Client: My target is a peptidoglycan binding-like domain-containing protein: MLSLGDSGPEVSELQSRLLRIPDVYAGGSVNGQYDQSLASAVARFQLWYGIRGDEDGVYGDDTRRDLESRTRDLESGT

The starting nanobody is: QVQLVESGGGVVQPGRSLRLSCAASGFTNDNNEEGWYRQAPGKQRELVAYISSDGGYTRYADSVKGRFTISRDNSKNTMYLQMNSLKPEDTAVYYCARLDLSQNLRRYWGQGTQVTVSS

Co-folded model of the target and the binder:
Amino acid sequence: MLSLGDSGPEVSELQSRLLRIPDVYAGGSVNGQYDQSLASAVARFQLWYGIRGDEDGVYGDDTRRDLESRTRDLESGT
Amino acid sequence: QVQLVESGGGVVQPGRSLRLSCAASGFTNDNNEEGWYRQAPGKQRELVAYISSDGGYTRYADSVKGRFTISRDNSKNTMYLQMNSLKPEDTAVYYCARLDLSQNLRRYWGQGTQVTVSS
């Protein structure tokens, strides 16, 4: 589970995956910092795809499962 | 108290139109995003249409593109879904949703309004 104030390589992976989804994390960067902009993007992703198992703006198991399923391209070919 | 209230649902024949409204009250933050969702019996809730806070960005499910139009009137705190060329597969409970983009990020849902398309 990742949330506002977290940092590290898991946050960088989240940011990279969100940038693969068109328009959900517009202007975002892969800096490893779970700031307000990233929390907003996670909440927007949760709204767009109907994620109900996690708190708004919190990258929990349901959000991770859905995002990873949509961004499997980051895993293939590497 | 924050509240979202849907209206405009009903029973219509295929090929007809309906306009749904979602009136928002009690919100003090102008930075928000909104959408319409629907849930048919035995199916998962799906996004139908999404609109940005200033109305400049919209997004539609493939199944409704060209038939449905989302809009908002910020002076009335109301979001709309114009549903044209309705089909039986559009039958569902329609929910409006609002994402408050303040630091206390929160998603709000209405109670839902039934739309039934059948001859």

Where do they meet?

Consultant: Mainly along the target's helical stretch from Gln36 to Tyr49, and at its loop residues Asp23, Ile51 and Asp56. Numbering is sequential along each chain and follows no antibody scheme. All structures and binding changes here are computed predictions, unconfirmed by measurement.

Client: With the starting nanobody as the baseline, what about glutamate in place of its Tyr50, valine in place of Ala97 and aspartate in place of Leu101?

Consultant: That design is predicted to be strongly deleterious. Tyr50, in CDR2, rests against target Leu47 and Trp48, while the other two, in CDR3, only graze the target. No reliable pose emerges. A charge may suit that hydrophobic patch poorly, but the three effects cannot be separated.

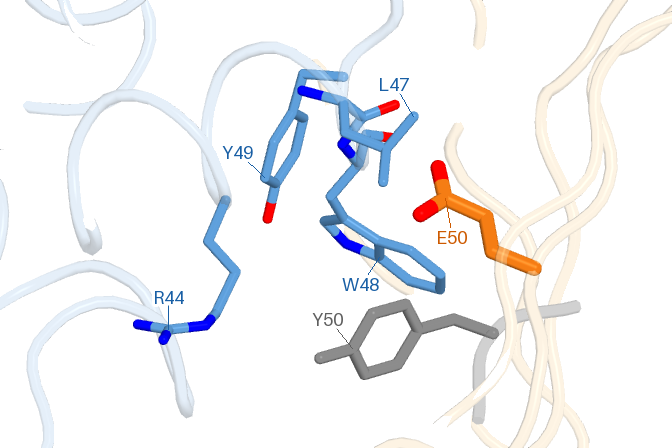
Glutamate (orange) in place of Tyr50 (gray), with target Arg44, Leu47, Trp48 and Tyr49 in blue. The close-ups each come from a single predicted structure, whose polar contacts are dashed; only those that persist from model to model count as bonds in the text.

Client: And arginine in place of Tyr50, alone?

Consultant: It comes out behind in the prediction. Its placement is uncertain, but target Leu47 and Trp48 probably prefer an aromatic ring to a flexible, charged chain.

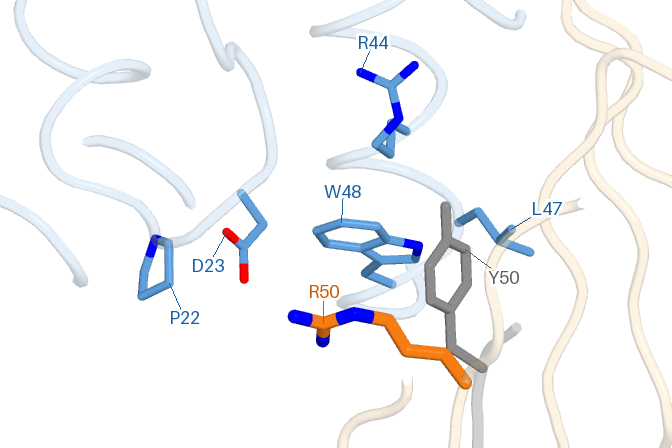
Arginine in place of Tyr50, with target Asp23, Leu47 and Trp48.

Client: Glutamate in place of Arg59, with tyrosine in place of Arg107?

Consultant: The pair is far inferior by the score. In the baseline, CDR2's Arg59 lies against target Trp48 and hydrogen-bonds to target Tyr49. CDR3's Arg107 forms a salt bridge with target Asp56 and a hydrogen bond to the target's Ile51 backbone. The new contacts are unclear, but tyrosine cannot supply that salt bridge.

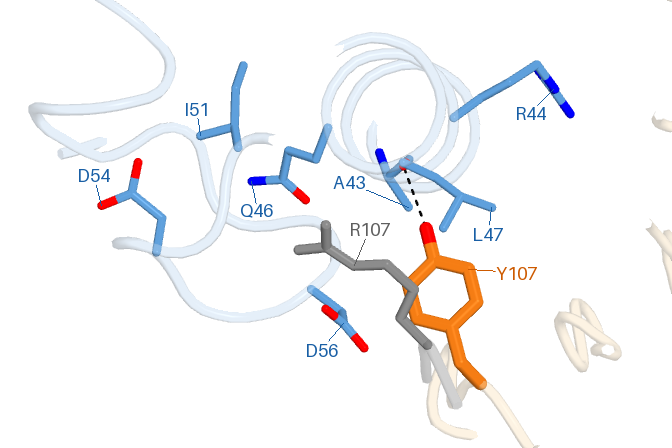
Tyrosine in place of Arg107, with target Gln46, Leu47, Ile51 and Asp56.

Client: What does tryptophan in place of Tyr50 do?

Consultant: It is predicted to be neutral, so the baseline stays. The larger ring covers the same target Leu47 and Trp48, suggesting that either aromatic serves. Elsewhere, binder Trp109 gains contact with target Leu47, while binder Glu33 loses its packing against target Arg44.

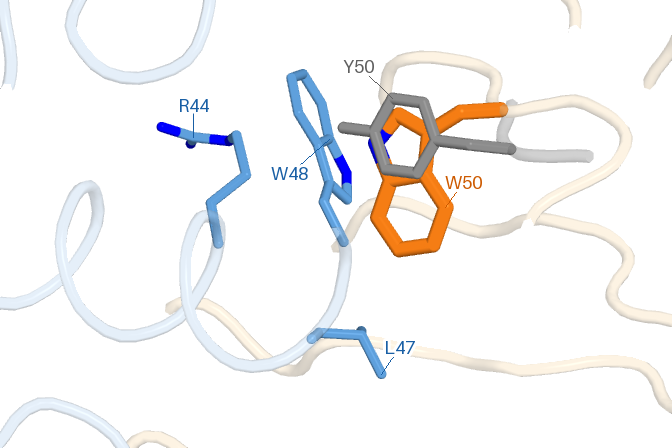
Tryptophan in place of Tyr50, with target Arg44, Leu47 and Trp48.

Client: Methionine in place of Tyr50, plus tyrosine in place of Leu101?

Consultant: This design is inferior by the score, and has no dependable pose. Methionine is hydrophobic but lacks a flat ring to lay against the target, although either replacement could be responsible.

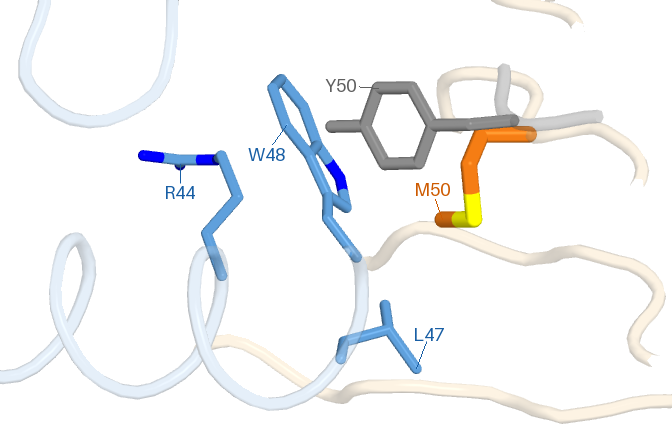
Methionine in place of Tyr50, with target Arg44, Leu47 and Trp48.

Client: How about asparagine in place of Tyr57 and isoleucine in place of Leu105?

Consultant: Together they come out ahead in the prediction, and both enter the baseline. In CDR3, Leu105 touches target Ala39, Ser40 and Ala43, whereas Ile105 touches target Ala39 and Asp56. In CDR2, Asn57 gives up tyrosine's hydrogen bond to target Asp23 and its contact with target Trp48. Isoleucine's branching may fit better, but the contacts do not clearly explain the gain.

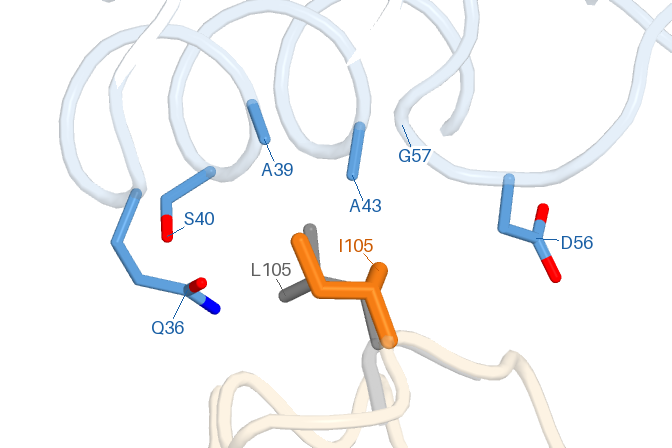
Isoleucine in place of Leu105, with target Ala39, Ser40, Ala43 and Asp56.

Client: Lysine in place of Arg106, with tyrosine in place of Arg107?

Consultant: That is predicted to be strongly deleterious. Arg106, in CDR3, only brushes target Asp56, so losing Arg107's salt bridge is the likelier cause, though there is no trustworthy pose to check.

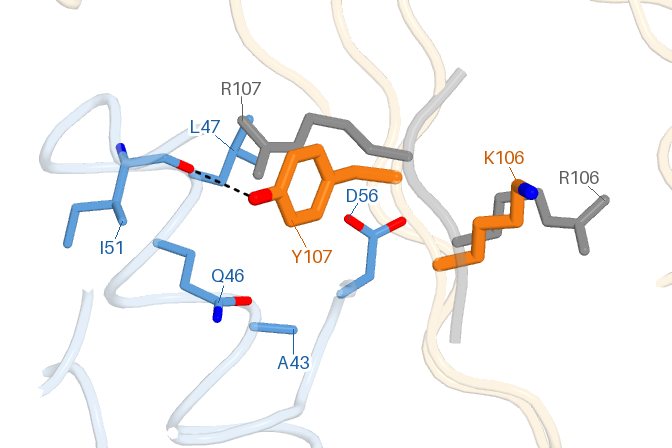
Tyrosine in place of Arg107 and lysine in place of Arg106, with target Ile51 and Asp56.

Client: Serine in place of Arg59, histidine in place of Leu101 and methionine in place of Arg107?

Consultant: The design falls far behind in the prediction, with its pose unresolved. It removes both arginines and the leucine now resting on target Ser40. Methionine offers length but no charge for target Asp56, which may be part of the cost.

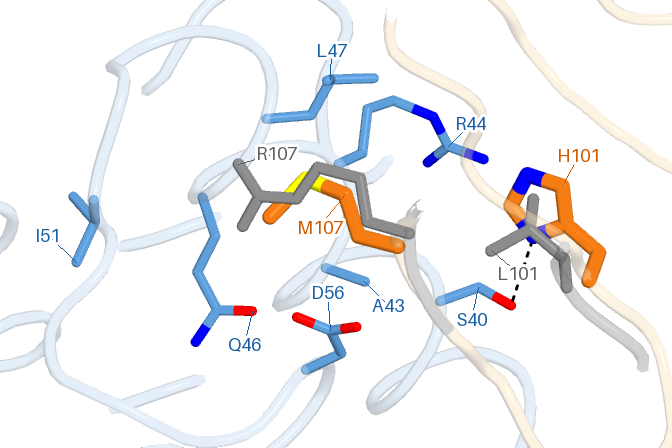
Methionine in place of Arg107 and histidine in place of Leu101, with target Ser40, Ile51 and Asp56.

Client: What about serine in place of Arg59, glutamate in place of Leu99 and histidine in place of Ile105?

Consultant: By the score, it is far inferior. Leu99, in CDR3, sits against target Ala43 and Leu47, where burying a carboxylate is plausibly costly. With three replacements and no credible pose, that remains an inference.

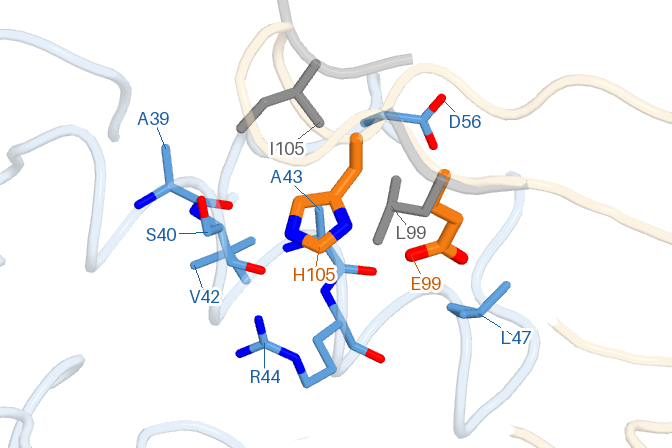
Histidine in place of Ile105 and glutamate in place of Leu99, laid onto the earlier design's pose, with target Ala39, Ala43 and Leu47.

Client: Methionine in place of Arg59, leucine in place of Ser102 and threonine in place of Arg107?

Consultant: These are predicted to be strongly deleterious. In the baseline, CDR3's Ser102 makes a backbone hydrogen bond to target Gln36. The new arrangement is uncertain, but short, uncharged threonine probably cannot reproduce Arg107's bonds to target Ile51 and Asp56.

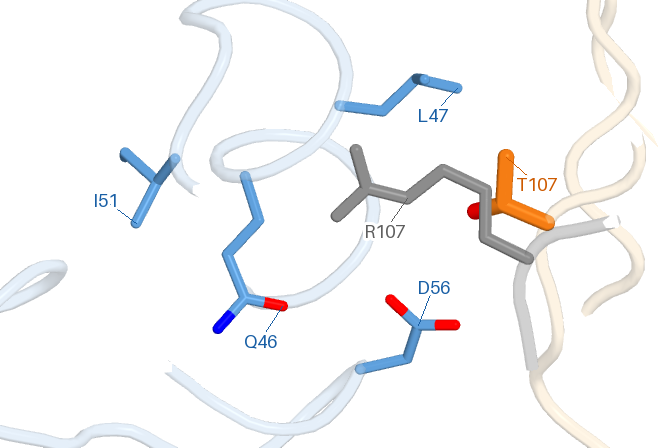
Threonine in place of Arg107, with target Gln46, Leu47, Ile51 and Asp56.

Client: Tryptophan in place of Tyr50, serine in place of Gly56 and tyrosine in place of Asn57?

Consultant: This CDR2 combination is superior by the score and becomes the baseline. Tyr57 regains its hydrogen bond to target Asp23 and its contact with target Trp48. Trp50 covers target Leu47 and Trp48, and Ser56 makes no lasting contact. Binder Arg59 trades its hydrogen bond to target Tyr49 for a salt bridge with target Asp23, and the earlier shifts at binder Trp109 and Glu33 recur. Since Trp50 alone is neutral in the starting design, Tyr57 is a plausible contributor, but no design isolates it.

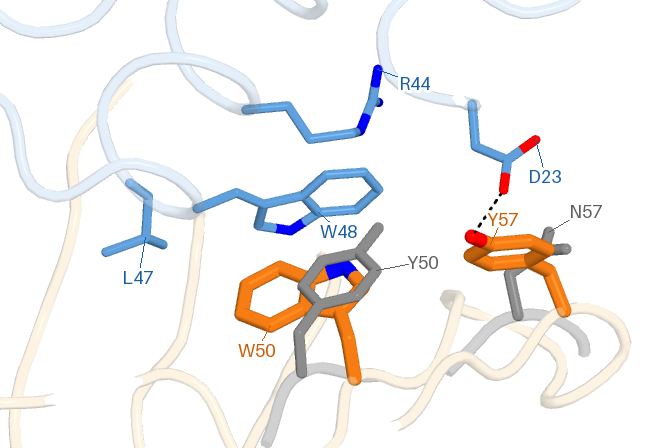
Tryptophan in place of Tyr50 and tyrosine in place of Asn57, with target Asp23, Leu47 and Trp48.

Client: And arginine in place of Ile105, with asparagine in place of Arg106?

Consultant: They come out far behind in the prediction. Arg105 keeps isoleucine's partners and adds hydrogen bonds to target Gln36 and Ser40, while Asn106 still only skims target Asp56. Binder Ser102, however, loses its backbone bond to target Gln36. The new bonds may not repay the cost of stripping water from a charged group.

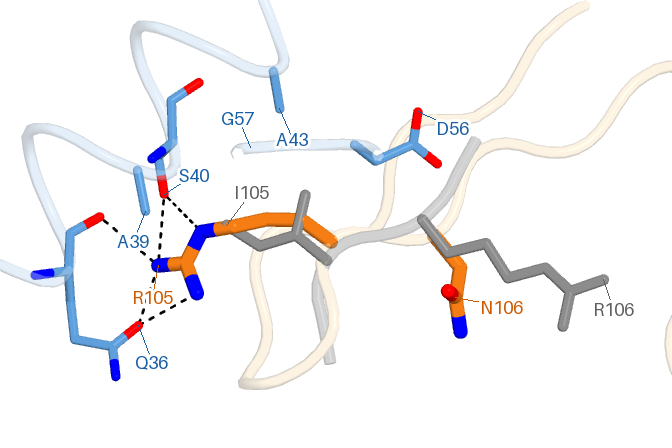
Arginine in place of Ile105 and asparagine in place of Arg106, with target Gln36, Ser40 and Asp56.

Client: Proline in place of Gln103?

Consultant: The replacement is predicted to be beneficial and joins the baseline. Either residue at this CDR3 position hardly reaches target Gln36. Neighbouring Ser102, though, now leans on that glutamine and moves its backbone hydrogen bond to target Ser40. Proline restricts the backbone, so it may help by shaping the loop.

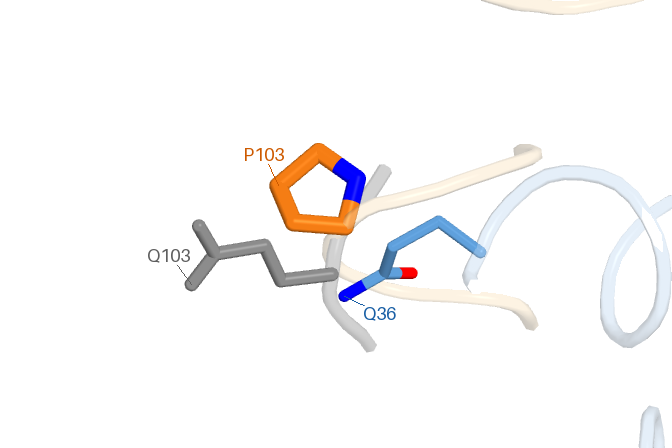
Proline in place of Gln103, with target Gln36.

Client: Threonine in place of Arg59, plus arginine in place of Ser102?

Consultant: That design is far inferior by the score. Arg59 now hydrogen-bonds to the target's Pro22 backbone and lies against target Trp48; threonine loses the bond and scarcely reaches the ring. Arg102 still meets target Gln36 but lacks the backbone bond to target Ser40. Either loss could matter.

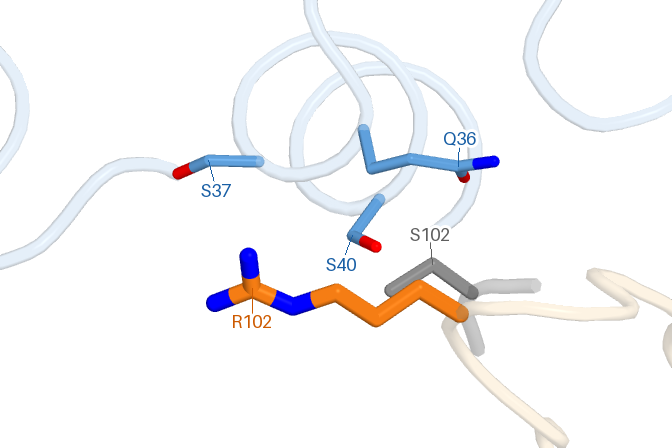
Arginine in place of Ser102, with target Gln36, Ser37 and Ser40.

Client: What about arginine in place of Leu101?

Consultant: It lands far behind in the prediction. Both side chains touch target Ser40, so the contacts do not explain the drop. Repulsion from nearby target Arg44 is one possibility.

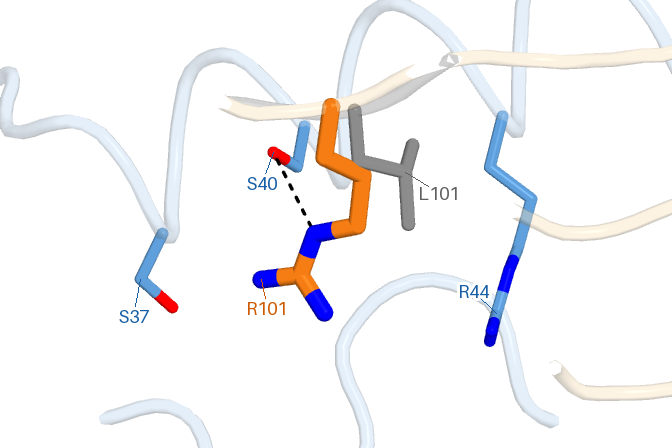
Arginine in place of Leu101, with target Ser37, Ser40 and Arg44.

Client: And tryptophan in place of Leu101?

Consultant: It too is predicted to be strongly deleterious. No reliable pose shows what becomes of the contact with target Ser40. As tryptophan is uncharged, a preference for leucine's size and shape would better account for both results.

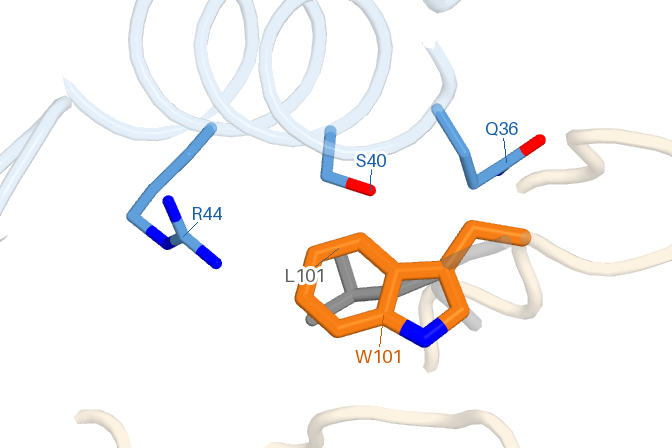
Tryptophan in place of Leu101, with target Gln36, Ser40 and Arg44.

Client: Which design is best overall?

Consultant: The one carrying Trp50, Ser56, Pro103 and Ile105, with Tyr57 restored. It is far superior to the start by the score, and its interface is confidently modelled: QVQLVESGGGVVQPGRSLRLSCAASGFTNDNNEEGWYRQAPGKQRELVAWISSDGSYTRYADSVKGRFTISRDNSKNTMYLQMNSLKPEDTAVYYCARLDLSPNIRRYWGQGTQVTVSS

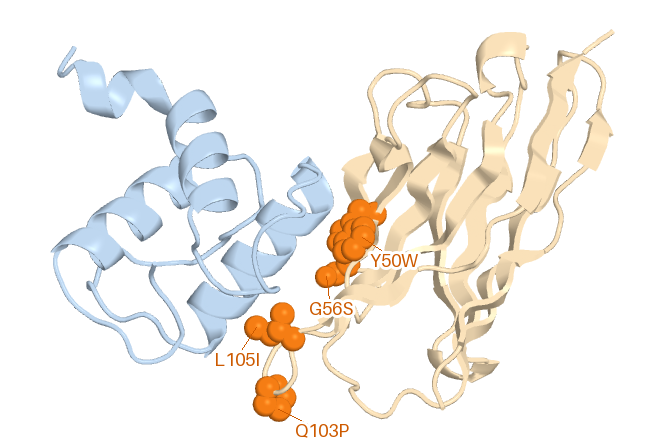
The final complex, with the target pale blue, the binder pale orange and side chains that differ from the start as orange spheres.

Client: So what does this target want from a binder?

Consultant: The predictions favor aromatic and hydrophobic cover for target Leu47 and Trp48: tryptophan or tyrosine at binder position 50, supported by Tyr57, Leu99 and the binder's framework Tyr37, Leu47 and Trp109. Around that patch, they favor binder Arg107 against target Asp56, binder Glu33 against target Arg44, and binder Arg59 reaching the target's Pro22 loop. Every design replacing either arginine falls far behind, though always alongside other replacements. In CDR3, they favor moderately sized aliphatic side chains at 101 and 105, serine at 102 and proline at 103. They disfavor charge at 50, bulkier residues at 101 and, less certainly, charge at 99 or 105.